# Side-chain changes in a nanobody against a Desulfovibrio phosphatidylethanolamine-binding protein

The starting design is a 117-residue nanobody that takes up no well-defined position on its target, a phosphatidylethanolamine-binding protein from Desulfovibrio. All structures and outcomes here are model predictions, untested by experiment.

Target sequence: MRITSTAFAHGDTLPLRHAADGENLSPPLAWEDVPPQAKYLTLICDSALLTDRQTKQAEQAEQMTETDTQDHWLLYNLPATMTGLEEGVAREFDPFPGAGHGLNSCGNASYDGPKPTGKARMCQFTLHALDARVSIKPGATKGQVQRAMEGHILATARLMVRILPR

Starting binder: DVQLVESGGGVVQPGGSLRLSCVASGYTIGFYPMGWYRQAPGKEREKVAHIGILGSTDYADSAKGRFTISRDESKNTVYLQMNSLRPEDTAAYYCRALDLFTKEKYWGQGTLVTVSS

A model of the two together, with the target as the first chain:
């Protein structure tokens, strides 16, 4: 399974159009090689600060602070027959029939892009292919969705971008 | 599905040099903090050197001034240049990738370094 964007390549800097201090639009995404037994997809966008402190905490398995990580986008129960998303997914709890937005770190059921601060961040778009529906109404947290996915993930793909200071 | 393969180990005289290589597949090393660890017989695995995503380096006291960690993203490879080798550097050397989000650690199979006269 592979996930890509027409707006940027894996390892690029996130375009301003998709950043919170730019147009704050969800990026266009495409994916392929979804397992044939998959029924639903979950998409998660989150980010972490790129600092030596963050690296040391992860190496020691220490819990990172909430200010060091952020959730930007949670979209679950996408039909496994979908092959991607257009730019600018509607900022609604139910952007597609049967699919729903969860809450990001801003408390919104939508995409809210990363914002550069004084330090670089690593942002990832993670796609999970599932054999079961996440049986939670729109507005779930990342933790709630992740717990509901346990034991049902058939494949995972990630697309990674950098968020540089400006 | 991160896979790490170390190479470059061998037998060397005290004061000699070796360069270890770690080739990654399934991931791009530029997005993972990478490190070298070693384990001598009867001892715990210990840090030797780390390289962060932004290229910052950190060394164990035993490695400072003698060992250099580096990476080549075009070859998806991390290196450990070991100079002025001593008998106490004899160990199996392991490459490790770290996932910052999951905290998972991916290990190579190890490469043996023997420093003896």
């Amino acid at each position: 399974m592979r996930i890509t964007s027409t707006a940027f390549a894996h390892g690029d800097t996130l375009p301003l159009r998709h950043a919170a201090d730019g147009e704050n639009l969800s990026p266009p995404l495409a994916w392929e090689d979804v397992p044939p037994q998959a029924k639903y997809l979950t998409l998660i966008c989150d980010s972490a600060l790129l600092t030596d402190r963050q690296t040391k905490q992860a190496e020691q398995a220490e819990q990172m602070t909430e200010t060091d990580t952020q959730d930007h986008w949670l979209l679950y129960n996408l039909p496994a027959t979908m092959t991607g998303l257009e730019e600018g997914v509607a900022r609604e709890f139910d952007p597609f029939p049967g699919a729903g937005h969860g809450l990001n770190s801003c408390g919104n059921a939508s995409y809210d892009g990363p914002k550069p601060t004084g330090k670089a961040r690593m942002c990832q778009f993670t796609l999970h292919a599932l054999d079961a529906r996440v049986s939670i109404k729109p507005g779930a947290t990342k933790g709630q969705v992740q717990r509901a996915m346990e034991g049902h993930i058939l494949a995972t793909a990630r697309l990674m971008v950098r968020i540089l200071p400006r | 599905d991160v896979q790490l393969v170390e190479s470059g180990g061998g037998v060397v005289q005290p004061g000699g040099s070796l360069r270890l290589s770690c080739v990654a597949s399934g991931y791009t090393i530029g997005f993972y903090p990478m490190g070298w660890y070693r384990q001598a017989p009867g001892k715990e695995r210990e840090k030797v050197a780390h390289i962060g995503i932004l290229g910052s380096t950190d060394y164990a006291d035993s490695a400072k001034g003698r060992f250099t960690i580096s990476r080549d993203e075009s070859k998806n490879t991390v290196y450990l240049q070991m100079n002025s080798l001593r008998p106490e550097d004899t160990a199996a050397y392991y490459c490790r990738a770290l996932d910052l989000f999951t905290k998972e650690k991916y290990w190579g199979q190890g490469t043996l370094v023997t420093v003896s006269s």

Numbering runs sequentially along each chain, without an antibody scheme. Each variant is made from, and compared with, the best design so far, called the working design.

## 1. F101H

Histidine replaces Phe101 in the binder's CDR3 loop, a residue with no assignable contacts yet. Carrying F101H, the binder is predicted to be impaired in binding. Its placement stays uncertain, so contacts cannot explain why the more polar ring fares worse.

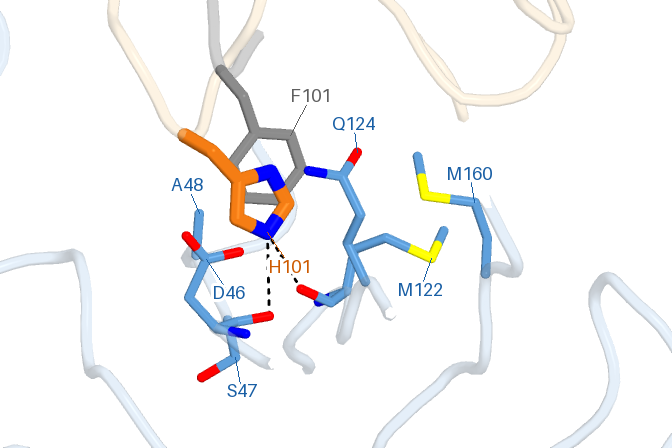
F101H near target Asp46, Ser47, Ala48, Met122, Gln124 and Met160, with the old side chain gray, the new one orange and target residues blue. Here and below, any dashes link polar atoms that lie close in one sampled model; the discussion ignores those that don't recur across predictions.

## 2. F101T

The same phenylalanine becomes a small, polar threonine. This variant is expected to bind less tightly than the working design. It also lacks a reliable pose, but the two results suggest that a large nonpolar side chain matters here.

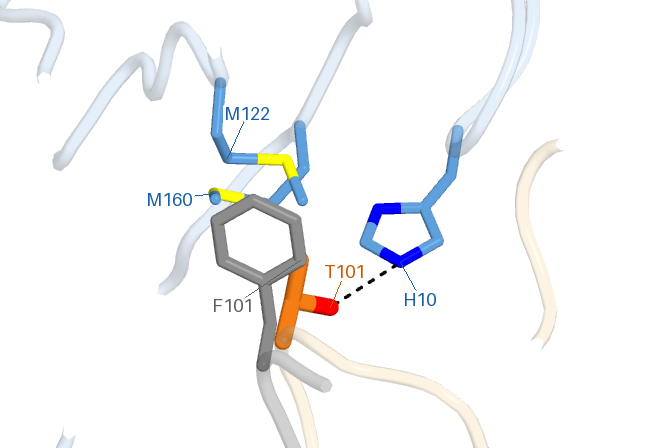
F101T near target His10, Met122 and Met160, with the old binder laid onto the new pose.

## 3. L100V

The neighbouring CDR3 residue, Leu100, also without known partners, is shortened to valine. The model estimates that binding barely changes. No clear pose emerges to interpret, and leucine stays.

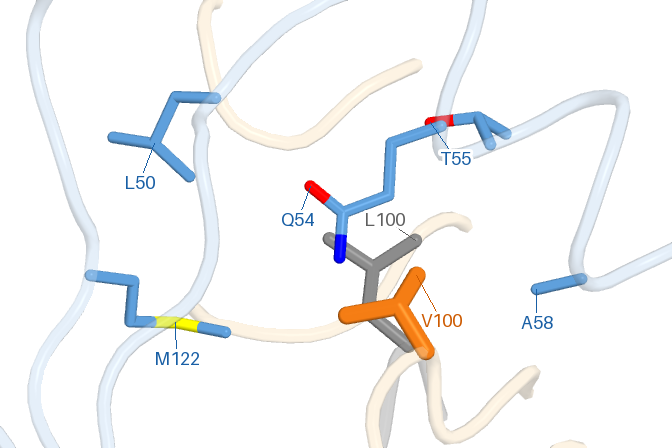
L100V near target Leu50, Gln54, Thr55, Ala58 and Met122.

## 4. R96N, D99S and F101E

In the unplaced CDR3, Arg96 and Asp99 lose their charges and Phe101 becomes acidic. The predicted effect is to reduce binding. Placement remains unresolved; losing the phenylalanine may contribute, but the changes cannot be separated.

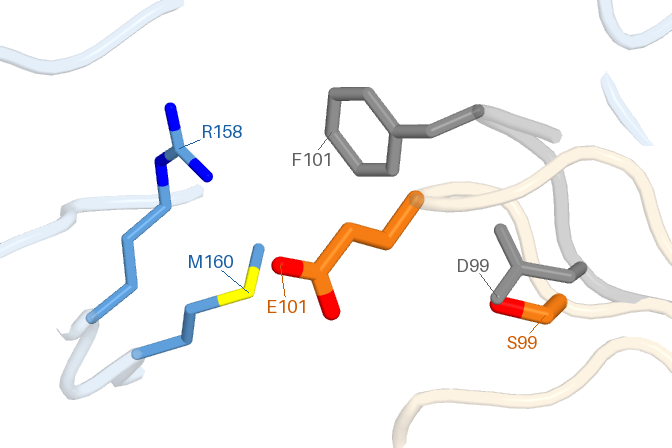
F101E and D99S near target Arg158 and Met160, with the old binder laid onto the new pose.

## 5. L98Y, D99K and K105S

This variant enlarges Leu98, reverses the charge of Asp99 and neutralizes Lys105, all CDR3 residues without defined contacts. The binder now engages the target less readily in the model. No dependable interface forms to show which change is responsible.

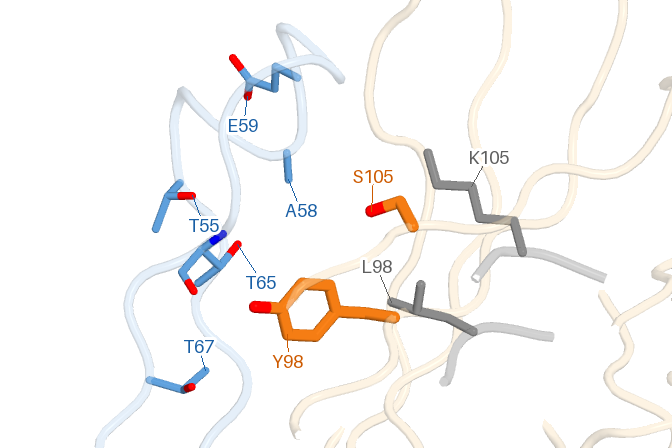
L98Y and K105S near target Thr55, Ala58, Glu59, Thr65 and Thr67.

## 6. D99P

Asp99, whose partners are still unknown, becomes proline. With D99P, the binder is computed to be impaired in binding, and it still has no settled position. Proline removes a charge and constrains the backbone, and either could be the cost.

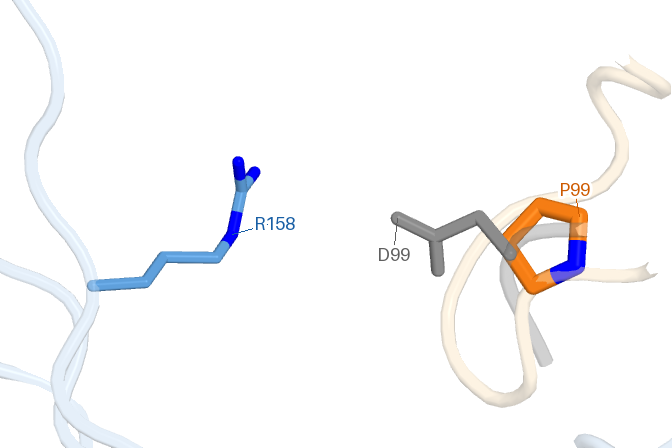
D99P near target Arg158.

## 7. Y27E, D99E and F101R

Tyr27 in CDR1 becomes acidic, Asp99 lengthens and Phe101 becomes basic; none has an established contact. The variant is predicted to bind less tightly than the working design. Its pose is unreliable, and the accompanying CDR3 changes obscure what glutamate does at position 27.

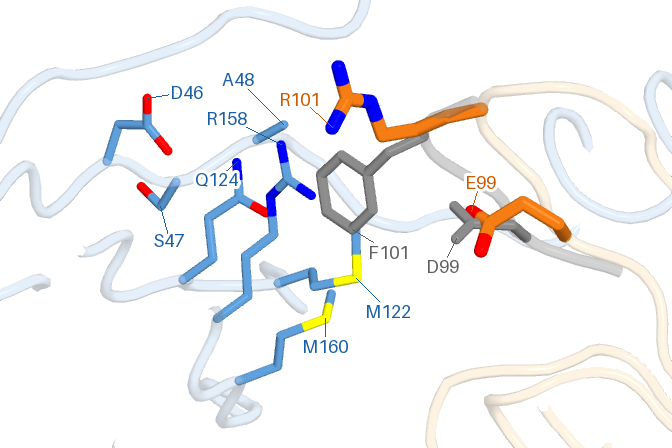
F101R and D99E near target Asp46, Ser47, Ala48, Met122, Gln124, Arg158 and Met160.

## 8. Y27D

Tyr27, so far without a defined partner, changes alone to aspartate. The model estimates that this boosts binding, and the variant becomes the working design. A defined pose appears, with Asp27 forming a salt bridge to Arg158 on a target strand. The pairing may help orient the binder, though this does not establish that the charge is essential.

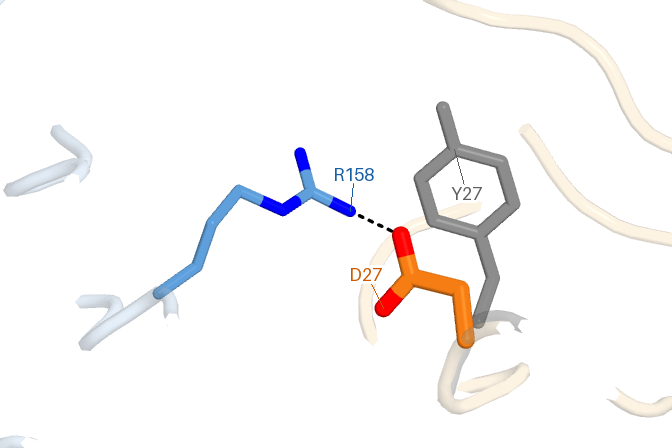
Y27D near target Arg158, with the old binder laid onto the new pose.

## 9. F101L

Phe101, now seen resting against target strand residues Asp46, Ser47, Ala48, Met122 and Gln124, becomes leucine. Relative to the working design, this reduces predicted binding. The defined pose is lost. Together with the histidine and threonine results, this suggests that the patch needs a broad, nonpolar ring, and that hydrophobicity alone is insufficient.

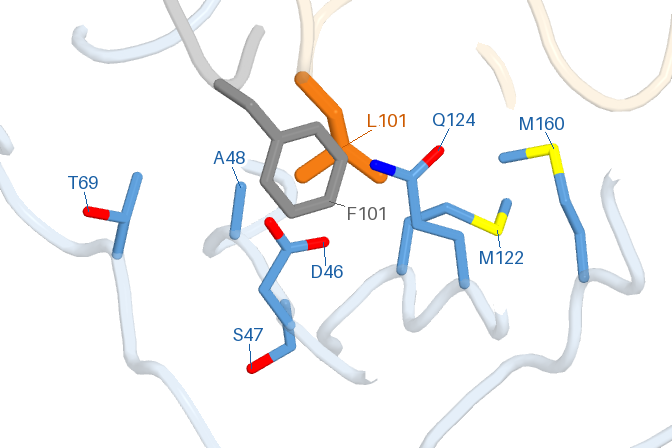
F101L near target Asp46, Ser47, Ala48, Thr69, Met122, Gln124 and Met160.

## 10. D27Y, T28S and G30S

In CDR1, Asp27 pairs with target Arg158, while Thr28 and Gly30 only graze target His10 and Met160, respectively. With tyrosine and two serines in their places, the binder is expected to bind less readily. Tyr27 finds no lasting partner, and Ser28 and Ser30 merely brush target His10 and Arg162. Losing the salt bridge without a replacement is a plausible cause, though not an isolated one.

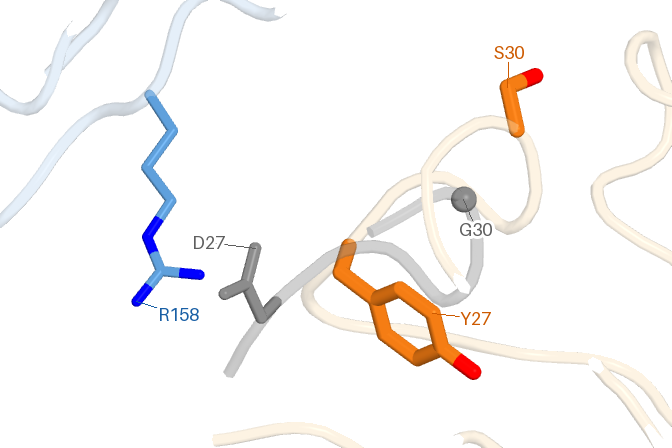
D27Y and G30S, with target Arg158 drawn.

## 11. D27Y, S56K and L100F

Tyrosine again replaces the salt-bridging Asp27. Ser56 in CDR2, hydrogen-bonded to target Asp52, becomes lysine, and Leu100, lightly touching target Ala48, Leu49 and Leu50, becomes phenylalanine. Carrying these changes, the binder is impaired in modelled binding.

The pose shifts. Lys56 forms a salt bridge with target Asp52, Phe100 lies against target Ala48, Leu50, Gln54, Thr55, Ala58 and Met64, and Leu98 reaches target Ala58. Tyr27 holds no steady contact. The added contacts apparently fail to offset the lost Arg158 pairing or the altered fit.

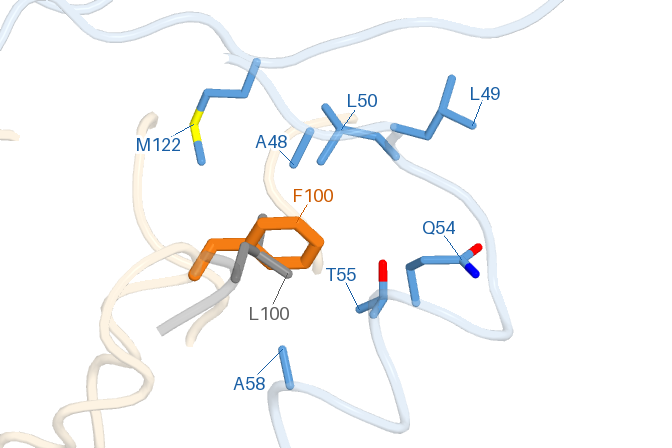
L100F near target Ala48, Leu49, Leu50, Gln54, Thr55, Ala58 and Met122.

## 12. F31S, F101H and K105R

Phe31 in CDR1, which covers target His10, Arg158 and Met160, becomes serine. Phe101 on its strand patch becomes histidine, and Lys105, paired with target Glu62, becomes arginine. The variant is predicted to bind far less tightly than the working design. No stable placement survives, probably because two nonpolar packing residues turn polar at once.

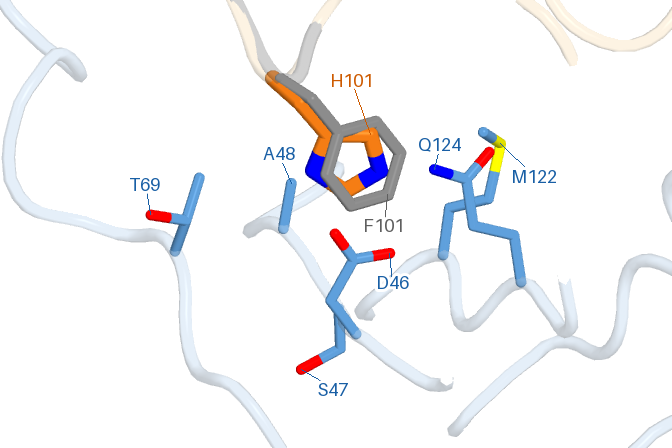
F101H near target Asp46, Ser47, Ala48, Thr69, Met122 and Gln124, with the variant laid onto the earlier design's pose.

## 13. T28S

Thr28, which skims target His10, loses a methyl group to become serine. The model estimates that this boosts binding, so T28S is carried forward. Ser28 makes no steady contact, but the pose shifts: binder Leu54 meets target Ala120, binder Lys103 meets target Ala61, and the Asp27 salt bridge disappears. The benefit seems indirect, and the contacts do not readily explain it.

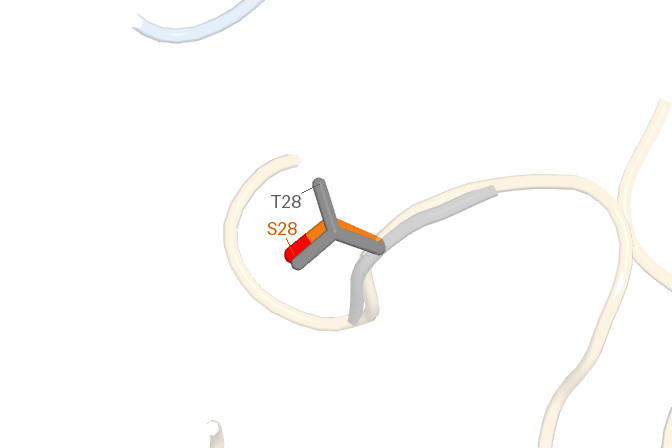
T28S with the old binder laid onto the new pose, and no target residue close enough to draw.

## 14. L98Y, D99W and F101R

In CDR3, Leu98 lies against target Ala58 and Glu59, Asp99 forms a salt bridge with target Arg158, and Phe101 covers its strand patch. Changing them to tyrosine, tryptophan and arginine sharply reduces predicted binding. The binder loses its defined position. Removing both the charge pair and the ring likely contributes, as may the added bulk.

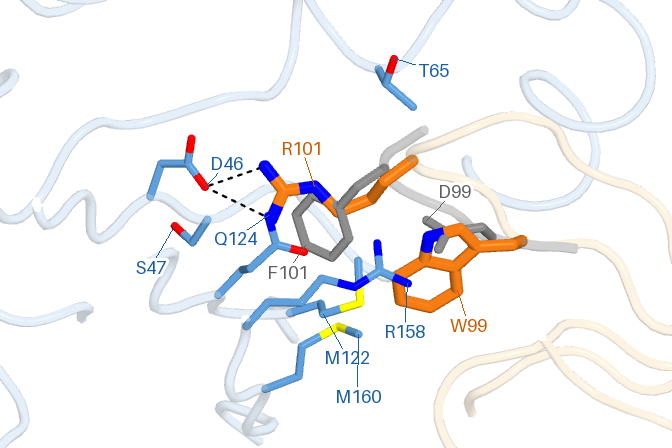
F101R and D99W near target Asp46, Ser47, Thr65, Met122, Gln124, Arg158 and Met160.

## 15. F31I, I53L and F101T

Phe31, against target His10, Gly11, Met122 and Met160, becomes isoleucine. Ile53 in CDR2, against target Leu50 and Met122, becomes leucine, and Phe101 on the strands becomes threonine. The binder now binds far less readily in the model.

Ile31 keeps the same partners, while Leu53 gives up target Met122 and gains a backbone hydrogen bond to target Asp52. Thr101 leaves the patch for target Arg158, the pose shifts and the Asp99 salt bridge breaks. F101T, unfavorable alone earlier, is the likeliest contributor.

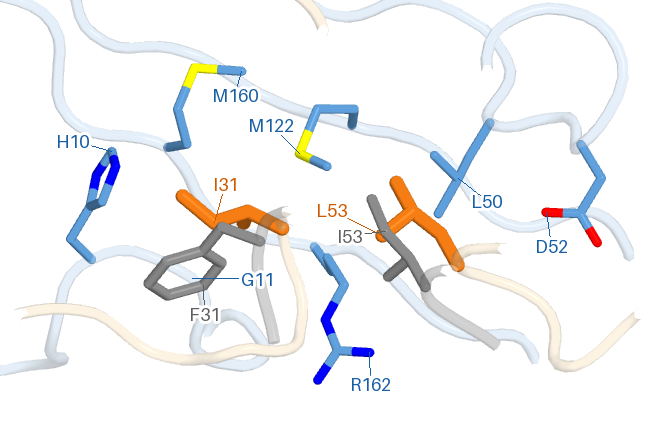
F31I and I53L near target His10, Gly11, Leu50, Asp52, Met122, Met160 and Arg162.

## 16. G30S, P33V and L100I

Gly30, in faint contact with target Met122 and Arg162, becomes serine. Pro33 and Leu100, resting on target helix residues Thr55 and Gln54 respectively, become valine and isoleucine. Carrying these changes, the binder is predicted to be improved in binding, and it becomes the working design.

Ser30 settles against target His10 and Val33 against target Gln54. Ile100 contacts target Ala48, Gln54 and Met122, with a backbone hydrogen bond to target Thr67. Asp27 regains its salt bridge, and Phe31 reaches target Arg158 and Leu159, while the contacts with target Gly11, Ala61 and Ala120 lapse. A closer fit of both loops may explain the gain, but no single change can be credited.

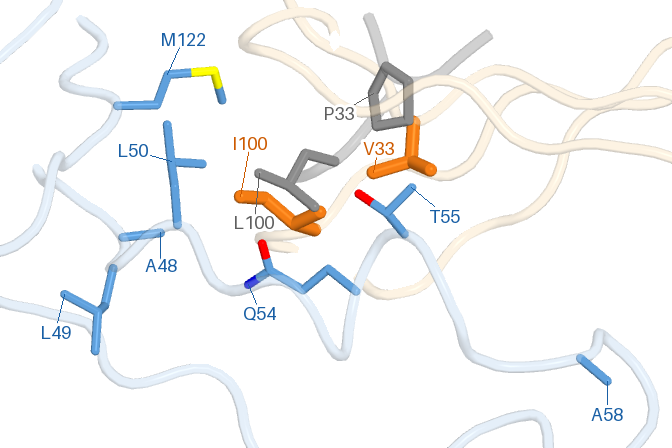
L100I and P33V near target Ala48, Leu49, Leu50, Gln54, Thr55, Ala58 and Met122.

## 17. D27Y

Asp27, again paired with target Arg158, reverts to tyrosine, this time alone. The variant is expected to bind about as tightly as the working design, which is retained. Tyr27 now leans on target Arg158 and hydrogen-bonds to the backbone of target Thr156. Binder Glu73 gains a salt bridge with target Arg162, while Lys105 loses its hydrogen bond to target Glu59. Tyrosine appears able to substitute when it finds partners of its own.

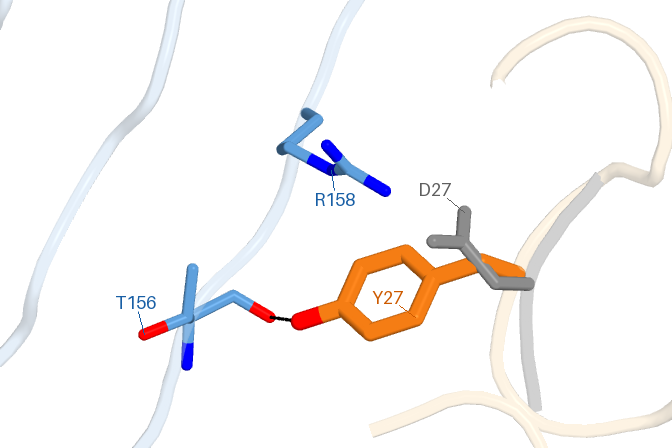
D27Y near target Thr156 and Arg158.

## 18. F31V

Phe31, spanning target His10, Met122, Arg158, Leu159 and Met160, shrinks to valine. The model estimates essentially no change in binding, and phenylalanine stays. Val31 still touches target His10, Met122 and Met160, which may be the packing that matters. Asp27 and Tyr32 lose their bonds to target Arg158 and Ile100 leaves target Ala48, but new contacts may compensate, including Asp27 with target His10 and Ile53 with target Arg162.

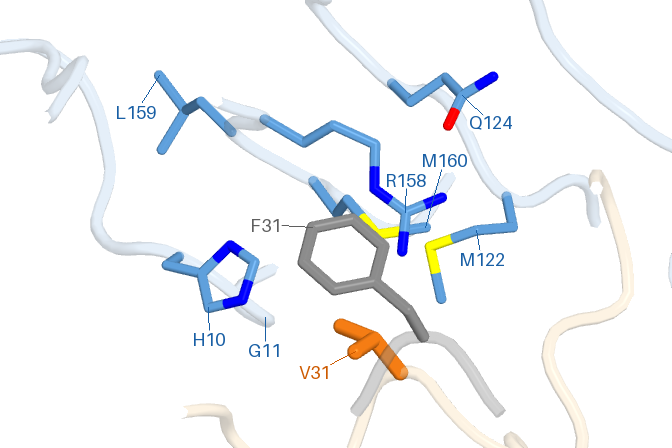
F31V near target His10, Gly11, Met122, Gln124, Arg158, Leu159 and Met160.

## The resulting design

The best design overall is variant 16, carrying Y27D, T28S, G30S, P33V and L100I. Its predicted binding is far better than that of the start, and its interface is modelled with moderate confidence.

Final binder: DVQLVESGGGVVQPGGSLRLSCVASGDSISFYVMGWYRQAPGKEREKVAHIGILGSTDYADSAKGRFTISRDESKNTVYLQMNSLRPEDTAAYYCRALDIFTKEKYWGQGTLVTVSS

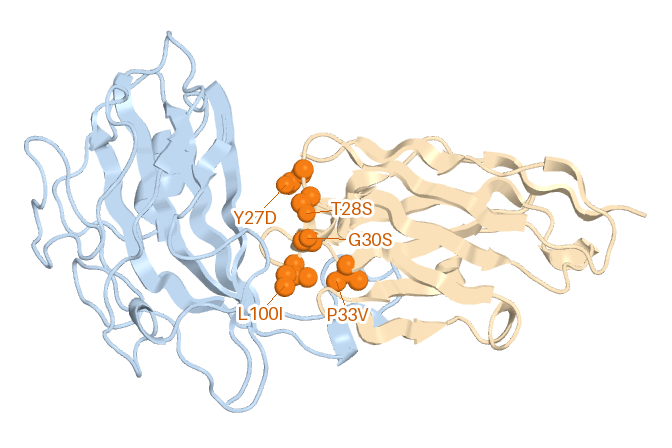
The final complex, with the target pale blue, the binder pale orange and side chains that differ from the start as orange spheres.

## What the predictions favor on this target

The clearest preference is for phenylalanine at binder position 101, over target Asp46, Ser47, Ala48, Thr69, Met122 and Gln124. Nonpolar side chains surround it: Ile100 on target Ala48, Gln54 and Met122, Ile53 and Leu54 on target Leu50, and Phe31 on target His10, Met122 and Met160. Valine also serves at position 31.

Target Arg158 is the polar focus, forming salt bridges with binder Asp99 and Asp27 and a hydrogen bond with Tyr32. The predictions favor keeping Asp99, whereas position 27 accepts tyrosine in the final background. Small serines at binder positions 28 and 30 fit beside target His10.

Along the target's helix and following loop, from Gln54 to Thr67, binder Val33 and Trp107 supply packing, while Tyr37, Lys47, His50, Ser56, Lys103 and Lys105 supply hydrogen bonds, mostly to backbone. None of these is changed in isolation.

The predictions argue against smaller, polar or charged residues at position 101, proline at 99, and combinations that remove the Asp99 charge and the Phe101 ring together. Extra contacts alone do not guarantee better predicted binding, especially when the pose shifts.